Antibody Fv mutations at the surface of a DUF4926 domain-containing protein

The binder covers a patch of strands and neighbouring loops on a bacterial DUF4926 domain-containing protein, a surface where aromatic and aliphatic side chains lie among acidic and other polar ones. The binder is an antibody Fv with a heavy domain, VH, and a light domain, VL.

Target sequence: MAELAFKELEAVALRQDLPEFGLVAGDVGTVVFVHLDGQGYEVEFTDADGRTLAVQTLLPDQLAAVRGRQILHVRPLTTATS

Starting binder: VH: QVQLQESGPGLVKPSETLSLTCTVSGFSVKYYPLHWVRQAPGKGLEWLGVIQYGGRTGYNTPFTSRLTISVDTSKNQFSLKLSSVTAADTAVYYCAREQPMAFDHWGQGTLVTVSS VL: EIVLTQSPDFQSVTPKEKVTITCRASQSVSKFFHWYQQKPDQSPKLLIKHISTSLSGIPSRFSGSGSGTDFTLTINSLEAEDAATYYCQQMDLLSSTFGQGTKLEIK

Co-folded model of the target and the binder:
Amino acid sequence: MAELAFKELEAVALRQDLPEFGLVAGDVGTVVFVHLDGQGYEVEFTDADGRTLAVQTLLPDQLAAVRGRQILHVRPLTTATS
Amino acid sequence: QVQLQESGPGLVKPSETLSLTCTVSGFSVKYYPLHWVRQAPGKGLEWLGVIQYGGRTGYNTPFTSRLTISVDTSKNQFSLKLSSVTAADTAVYYCAREQPMAFDHWGQGTLVTVSS
Amino acid sequence: EIVLTQSPDFQSVTPKEKVTITCRASQSVSKFFHWYQQKPDQSPKLLIKHISTSLSGIPSRFSGSGSGTDFTLTINSLEAEDAATYYCQQMDLLSSTFGQGTKLEIK
């Protein structure tokens, strides 16, 4: 029986930058929906106050587990110029 | 601002390949799922397929043998090829961007007529 | 493989009236269910995403509801500019289907 790489409500980290959304590799989001038995994931990224920054549909190879021997760091958000 | 624009021949002969390009601005094709949808005259919307971030495709079942969707990141474009066309393929063809899990921006559409 | 069936196919409506358009799925669908408006000679426009979330700039008279197989778009006080064809859509990662459309005309 195949096991999902990630589960709903699990924390996951980006493996690569998503510059159009102000996100970089290592940014942590939460799985909010599992597509087609793990073929894709809806992932929500929030700031420290819980405000949604982005919700993205991401494939398993774009995500890494947030488990085991890892130290989490804070990344300040950059201010957009208009 | 986000814009999509379809381009290609308006007339295609039966049995030939219909080839369309969607040129986008205001975003990069490499970071969004991208879709093709068509609408035969007087009819409803018909989803054709998607190309996902990373190049994986999904095609509507009737089109799996005839449809190819591809992306050209250097030109910021994505394309549709539909082989072996018949009069039933006459339609307005739309490109659309997905974000998140809904089509938030559409091209204006281009009519393709399949006729001798 | 999921078929979406809209009702009615066509409705002639009077301004200021409440209009209800339904969409029934042949099997249960996820929250990735949407409504689009298409005015004559225009591209479709996303009205309601994820069953009930209104897009910025969409008049508050439009609302969506439903779950499972039964979904509804409601226009609480129809305006003349709402004459259009309305489509429901469901999607997953690699597939999507649209309903056949509901055309609203002003009486």
């Amino acid at each position: 029986m195949a096991e999902l790489a990630f589960k709903e409500l699990e924390a996951v980290a980006l493996r690569q930058d998503l510059p159009e959304f102000g996100l970089v590799a290592g940014d942590v989001g939460t799985v909010v929906f599992v597509h087609l038995d793990g073929q894709g994931y809806e992932v929500e990224f929030t700031d420290a106050d819980g405000r949604t920054l982005a919700v993205q549909t991401l494939l398993p190879d774009q995500l890494a587990a947030v488990r085991g021997r890892q130290i989490l760091h804070v990344r300040p958000l950059t201010t957009a110029t208009s | 601002q986000v814009q999509l624009q379809e381009s290609g021949p308006g007339l295609v002969k039966p049995s030939e390949t219909l080839s369309l390009t969607c040129t986008v601005s205001g975003f990069s094709v490499k970071y969004y799922p991208l879709h093709w949808v068509r609408q035969a005259p007087g009819k409803g919307l018909e989803w054709l397929g998607v190309i996902q971030y990373g190049g994986r495709t999904g095609y509507n079942t009737p089109f799996t043998s005839r449809l190819t969707i591809s992306v050209d990141t250097s030109k910021n474009q994505f394309s549709l090829k539909l082989s072996s066309v018949t009069a039933a393929d006459t339609a307005v063809y739309y490109c659309a961007r997905e974000q998140p899990m809904a089509f938030d921006h559409w091209g204006q559409g281009t009519l393709v007529t399949v006729s001798s | 493989e999921i078929v979406l069936t809209q009702s009615p196919d066509f409705q002639s409506v009077t301004p200021k009236e409440k209009v209800t358009i339904t969409c029934r799925a042949s099997q249960s669908v996820s929250k990735f269910f949407h409504w689009y408006q298409q005015k004559p000679d225009q591209s479709p426009k996303l009205l309601i995403k994820h069953i009930s979330t209104s897009l910025s700039g969409i008049p508050s008279r439009f609302s969506g509801s439903g779950s499972g197989t039964d979904f509804t778009l409601t226009i609480n006080s129809l305006e003349a500019e709402d004459a259009a064809t309305y489509y429901c859509q469901q999607m997953d990662l690699l597939s999507s289907t649209f309903g056949q459309g509901t055309k609203l005309e002003i009486k």

Every structure here, and every gain, loss or lack of change in binding, is a computational estimate and not a measurement. Residues are numbered sequentially along each chain, not by an antibody scheme. Each step mutates the parent sequence, meaning the best design so far, and is judged against it.

At the start, CDR-H1 lies against the target loop containing P19, E20 and F21, CDR-H2 reaches target Q39 and Q62, and CDR-H3 meets target F21, H35 and V55. VL covers target F33, H35, L36, Q39, G40 and E42.

Problem 1. Is VH Y31R likely to make the binder stickier toward the target?

Solution. No, likely less sticky. In CDR-H1, the tyrosine rests against target P19 and E20, whereas the arginine variant cannot be placed reliably. A positive charge might seem suited to this acidic loop, but a flat ring against the proline probably matters more. The parent sequence stays.

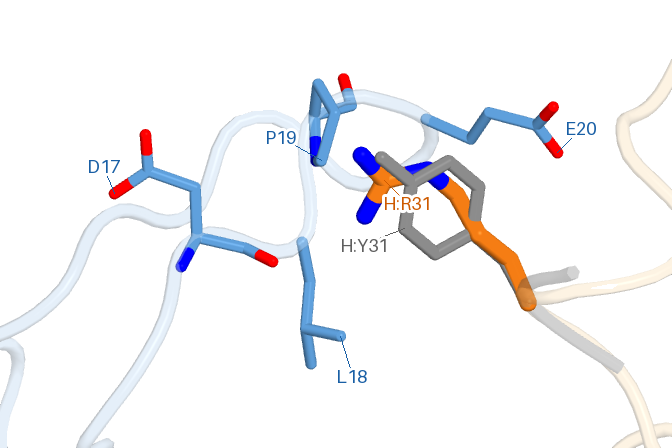
VH Y31R overlaid on the parent's pose near target D17, L18, P19 and E20, with the old side chain gray, the new one orange and target residues blue. Dashes in these pictures mark polar contacts in a single prediction; a bond that most other predictions lack is treated as absent in the text.

Problem 2. Is predicted binding to the target worse or better with VL D92G?

Solution. Worse. The CDR-L3 aspartate lies against target L36, and with glycine the binding geometry becomes uncertain. Glycine removes the side chain and frees the backbone, which may loosen the loop. VL D92 is retained.

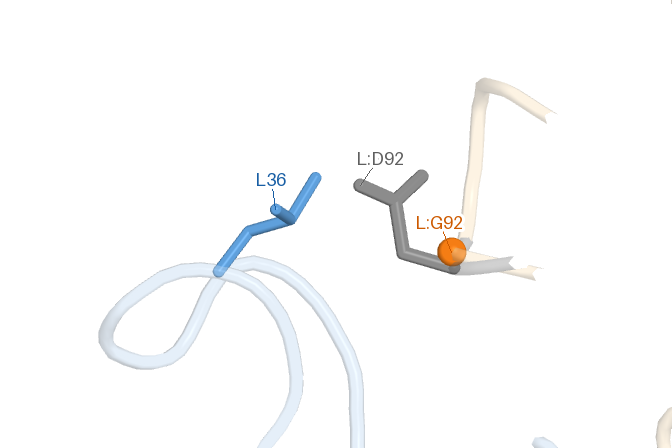
VL D92G superimposed on the parent's pose beside target L36.

Problem 3. How do VH Y53P and VH R56L together alter the way the binder recognises the target?

Solution. Predicted recognition improves greatly. In CDR-H2, Y53 contacts target Q62, while R56 lies against target Q39 and hydrogen-bonds to it. Afterward, VH P53 only grazes target L59, and VH L56 settles against that leucine. A nonpolar contact may serve better here than an exposed hydrogen bond, and proline may stiffen the loop, but neither mutation can be credited alone. Both enter the parent sequence.

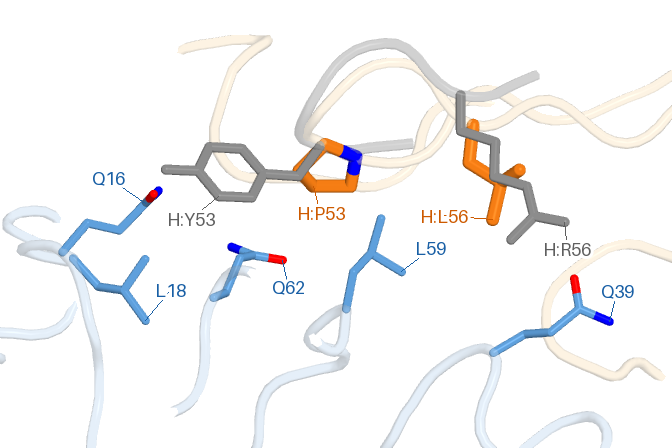
VH Y53P and R56L with target Q16, L18, Q39, L59 and Q62.

Problem 4. Is VH F27N likely to give the binder a firmer hold on the target?

Solution. No, the hold is likely about the same. Phenylalanine and asparagine at this CDR-H1 position each just brush target E20, so there seems to be little direct contact to lose. The mutation is not kept.

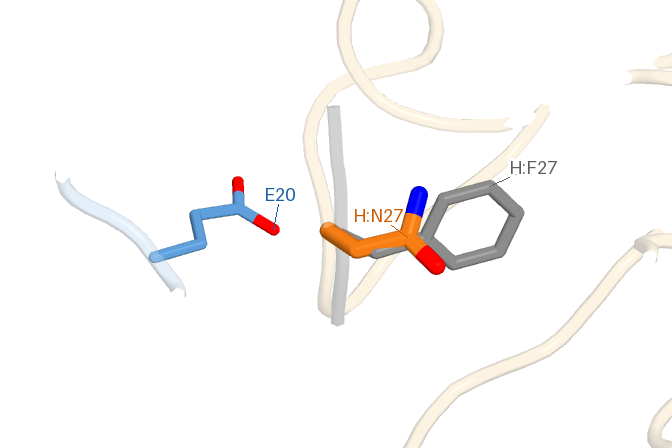
VH F27N beside target E20.

Problem 5. Is binding expected to be worse or better with VL L93F?

Solution. Much worse. This CDR-L3 leucine nestles among target H35, L36, Q39 and G40, and the phenylalanine variant has no dependable placement. Both side chains are hydrophobic, so the likely trouble is shape, with a broad, rigid ring in a space that suits a branched chain. Leucine stays.

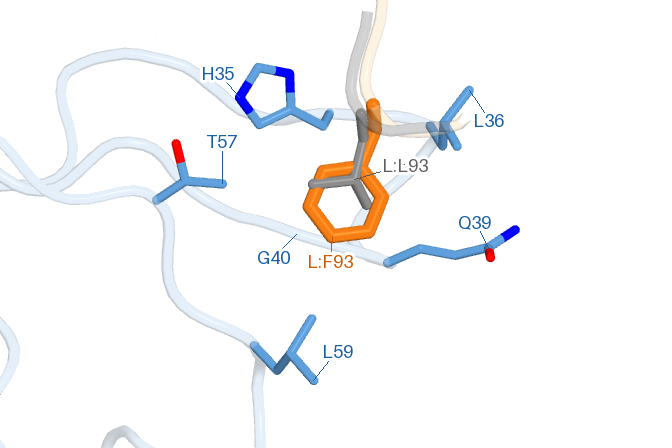
VL L93F with target H35, L36, Q39, G40, T57 and L59.

Problem 6. How does pairing VL S30R with VL L94M affect recognition of the target?

Solution. Modelled recognition worsens sharply. In the parent sequence, S30 of CDR-L1 meets target F33 and L94 of CDR-L3 meets target L36; the variant's contacts cannot be assigned with confidence. Both replacements are longer and could crowd the interface, though either might cause the loss. Neither is carried forward.

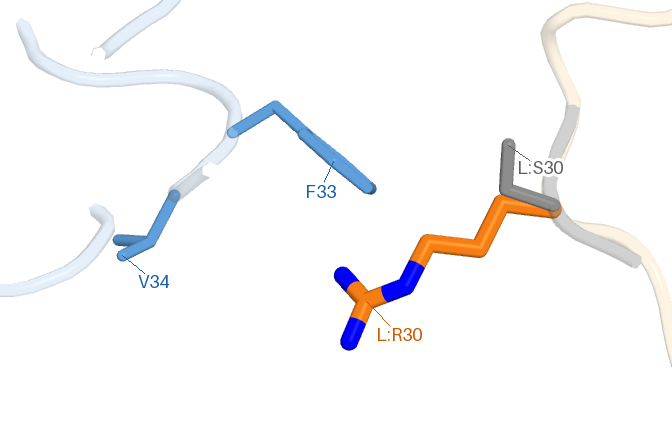
VL S30R overlaid on the parent's pose near target F33 and V34.

Problem 7. Is VL L93H likely to make the binder stickier?

Solution. No, likely far less sticky. The leucine's fit against target H35, L36, Q39 and G40 gives way to an uncertain arrangement. Histidine is more polar than phenylalanine, yet both fare badly, suggesting that flat rings suit this site poorly. The parent sequence is unchanged.

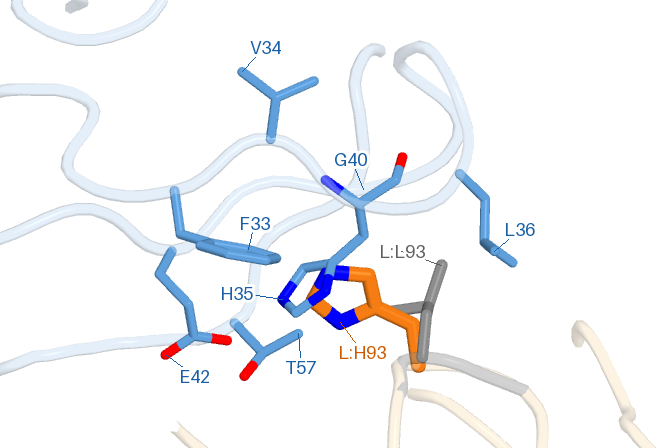
VL L93H laid over the parent's pose with target F33, V34, H35, L36, G40, E42 and T57.

Problem 8. Is computed binding worse or better with VH Y31D?

Solution. Much worse. The tyrosine now spans target L18, P19 and E20, while the aspartate variant yields no trustworthy complex. Aspartate probably covers too little of the loop, and its charge may repel target E20. Since arginine also loses ground, loss of the ring is the likelier common cause. Tyrosine remains.

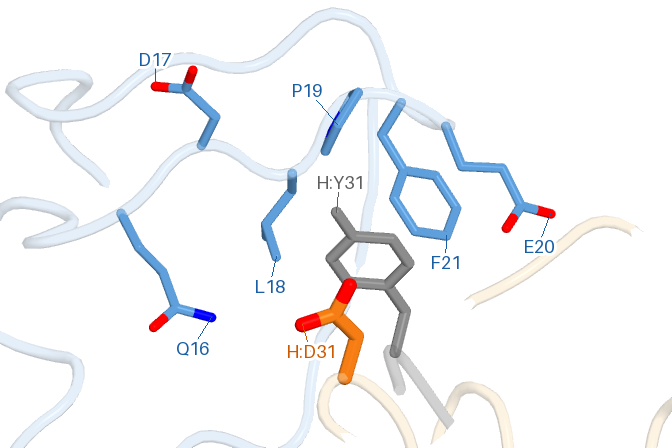
VH Y31D with target Q16, D17, L18, P19, E20 and F21.

Problem 9. How does VH F27W alter the way the binder recognises the target?

Solution. Recognition is predicted to improve. Tryptophan, like phenylalanine, only skims target E20, but nearby VH Y32 gains packing against that glutamate, a contact also seen in the starting design. The larger ring may therefore act indirectly, by adjusting how CDR-H1 sits. VH W27 joins the parent sequence.

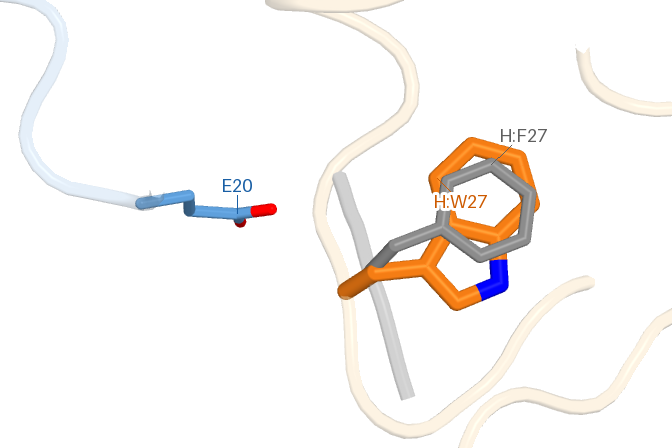
VH F27W beside target E20.

Problem 10. Are VH Y31L and VH Y32V together likely to make the binder stickier?

Solution. No, likely much less sticky. VH Y31 covers target L18, P19 and E20, and VH Y32 hydrogen-bonds to target E20 while leaning on both it and target F21. The double mutant has no reliable binding geometry. Its aliphatic side chains supply neither rings nor a hydroxyl, a plausible cause, although each mutation's share is unknown. Both tyrosines stay.

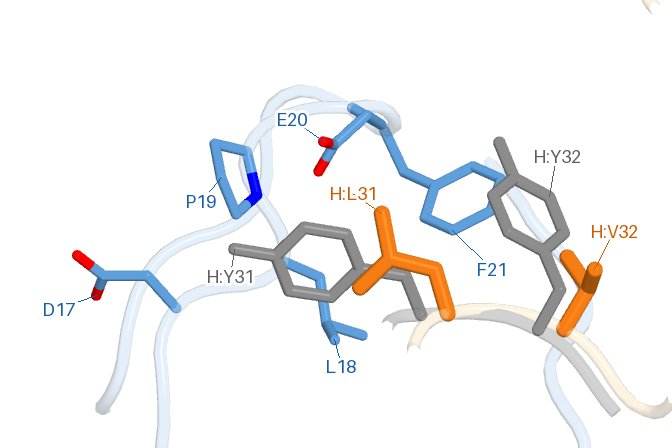
VH Y31L and Y32V with target D17, L18, P19, E20 and F21.

Problem 11. Is predicted binding worse or better with VH E98Q?

Solution. Better. The CDR-H3 glutamate hardly reaches target T57, whereas glutamine forms a hydrogen bond with it. The amide is about the same size but is neutral and can donate as well as accept hydrogen bonds, which probably makes it easier to bury against this strand. VH Q98 is carried forward.

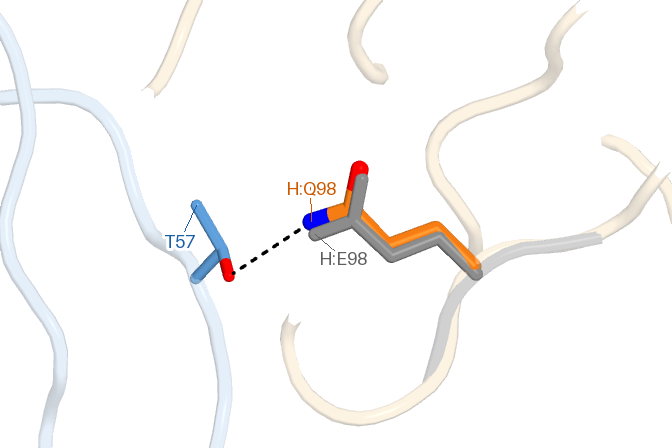
VH E98Q beside target T57.

Problem 12. How do VH S28T and VL F32Y together change recognition of the target?

Solution. Predicted recognition is essentially unchanged. In CDR-H1, threonine keeps the backbone hydrogen bond to target E20 and also bonds to it through its side chain. In CDR-L1, tyrosine lies against target F33, H35 and E42, as phenylalanine does. The added bond brings the pair no evident gain, perhaps because water competes for it. Neither mutation is kept.

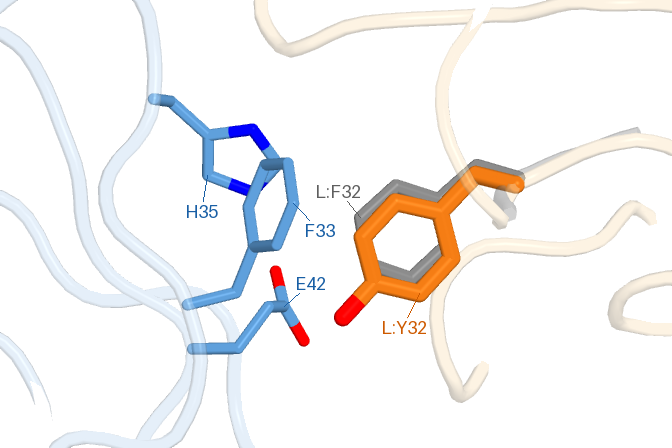
VL F32Y with target F33, H35 and E42.

Problem 13. Is VL D92Y likely to tighten the binder's grip on the target?

Solution. No, the grip is likely far weaker. The aspartate now makes only glancing contact with target L36, and the tyrosine variant cannot be positioned with confidence. So slight a contact does not explain the loss. Because glycine is also unfavorable, aspartate may help maintain the shape of CDR-L3, and it stays.

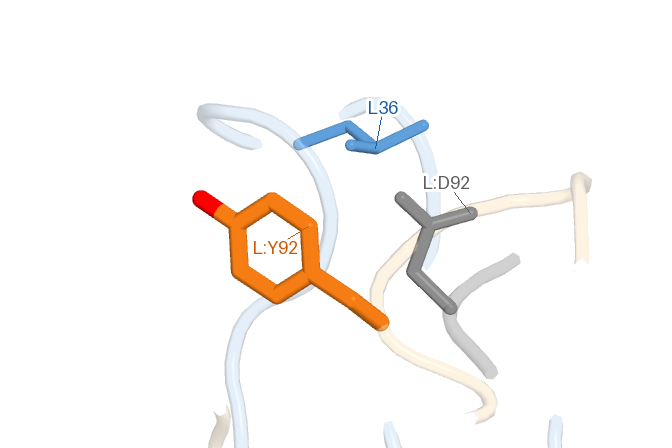
VL D92Y superimposed on the parent's pose beside target L36.

Problem 14. Is modelled binding worse or better with VH W27Y plus VH Y31K?

Solution. Much worse. VH W27 brushes target E20 and VH Y31 rests on target L18, P19 and E20, but no dependable arrangement emerges for their replacements. The results with arginine and aspartate at VH 31 cast suspicion on the lysine, although losing the tryptophan may contribute too. The parent sequence stands.

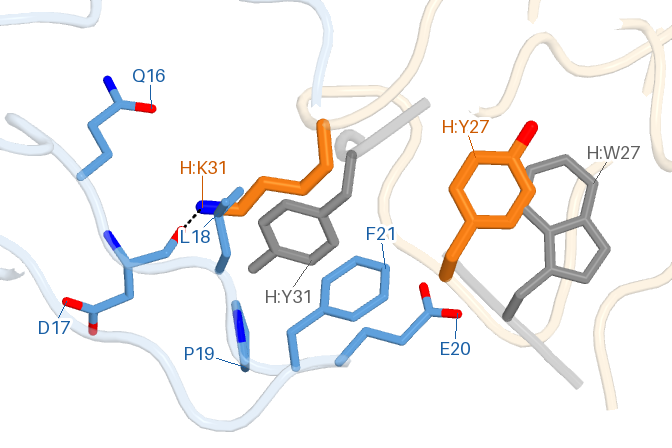
VH Y31K and W27Y with target Q16, D17, L18, P19, E20 and F21.

Problem 15. How does VL L93H alter recognition now that the parent sequence carries VH W27 and Q98?

Solution. Predicted recognition again worsens greatly. The leucine here contacts target L59 as well as H35, L36, Q39 and G40, and histidine once more leaves the complex uncertain. The gains in VH apparently cannot offset a poor fit in CDR-L3. Leucine is retained.

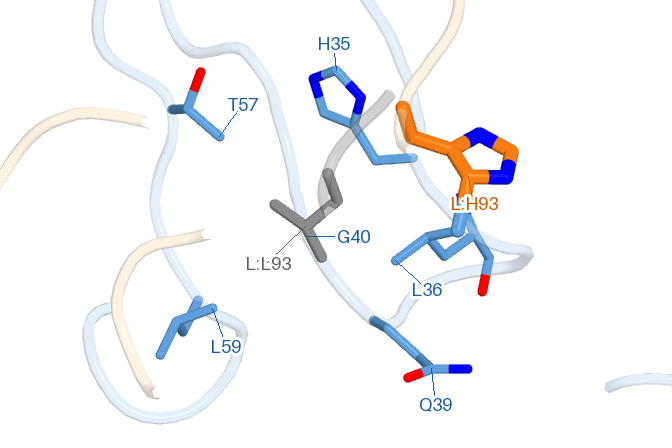
VL L93H with target H35, L36, Q39, G40, T57 and L59.

Problem 16. Is VL L94T likely to make the binder stickier toward the target?

Solution. No, likely about unchanged. Leucine sits against target L36, while the smaller threonine only grazes it. That contact appears to matter much less than those of neighbouring VL L93. The parent sequence keeps VL L94.

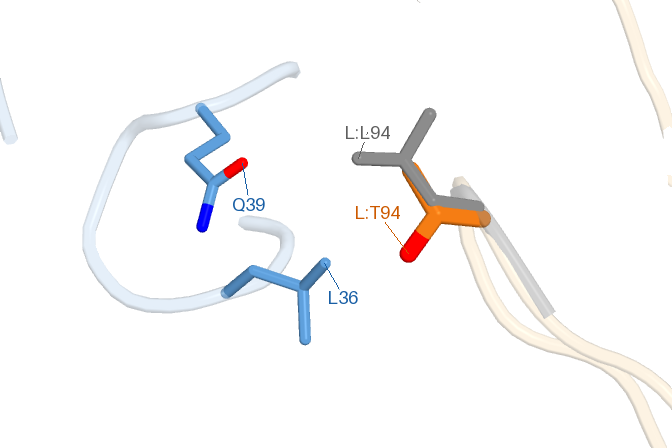
VL L94T near target L36 and Q39.

Problem 17. Is binding expected to be worse or better with VL T53E?

Solution. Neither; it is about the same. At this CDR-L2 position, neither threonine nor glutamate makes a persistent contact with the target, so the new charge probably lies too far away to matter. The mutation is not adopted.

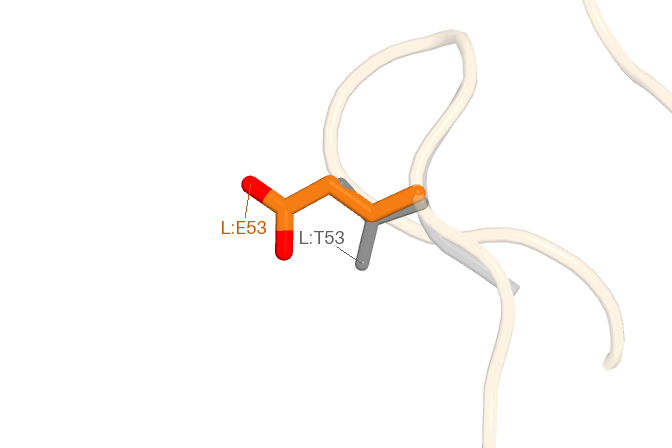
VL T53E, with no target residue close enough to be drawn.

Problem 18. How does VH Y31F alter the way the binder recognises the target?

Solution. Computed recognition is about the same. Phenylalanine covers target L18, P19 and E20 just as tyrosine does. Alongside the losses with charged replacements, this suggests that the ring does the work and the hydroxyl is dispensable. The parent sequence keeps tyrosine.

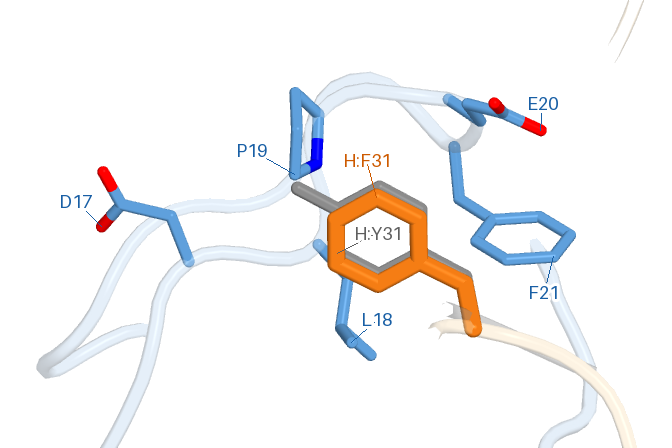
VH Y31F with target D17, L18, P19, E20 and F21.

The best design overall is the one from step 11, carrying VH F27W, Y53P, R56L and E98Q with VL unchanged. It is predicted to bind far better than the starting design, and its interface is modelled with confidence.

Final binder: VH: QVQLQESGPGLVKPSETLSLTCTVSGWSVKYYPLHWVRQAPGKGLEWLGVIQPGGLTGYNTPFTSRLTISVDTSKNQFSLKLSSVTAADTAVYYCARQQPMAFDHWGQGTLVTVSS VL: EIVLTQSPDFQSVTPKEKVTITCRASQSVSKFFHWYQQKPDQSPKLLIKHISTSLSGIPSRFSGSGSGTDFTLTINSLEAEDAATYYCQQMDLLSSTFGQGTKLEIK

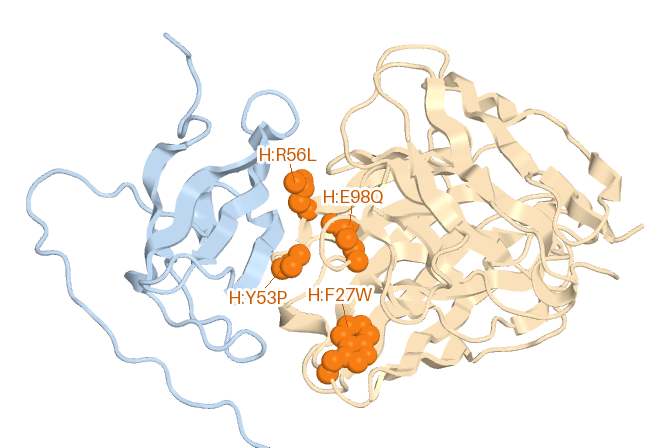
The whole final complex, with the target pale blue, the binder pale orange and side chains that differ from the start shown as orange spheres.

Against the target loop from L18 to F21, the predictions favor an aromatic CDR-H1. VH 31 can be tyrosine or phenylalanine, and tryptophan is preferred at VH 27, probably as indirect support. VH Y32 and the backbone of VH S28 hydrogen-bond to target E20, though neither position is tested alone.

Along the target stretch from V55 to L59, they favor a neutral amide at VH 98 to bond with target T57, and VH P53 together with L56, whose side chain meets target L59. The untested VH Q99, P100 and M101 complete this part of the interface, collectively contacting target F21, H35, E42, V55 and Q56.

Around target H35 and L36, they favor leucine at VL 93 and aspartate at VL 92. Either phenylalanine or tyrosine appears acceptable at VL 32, while VL 94 tolerates threonine and VL 53 tolerates glutamate. The predictions argue against charge at VH 31, rings at VL 93, and glycine or tyrosine at VL 92, as well as the paired mutations VH Y31L with Y32V and VL S30R with L94M.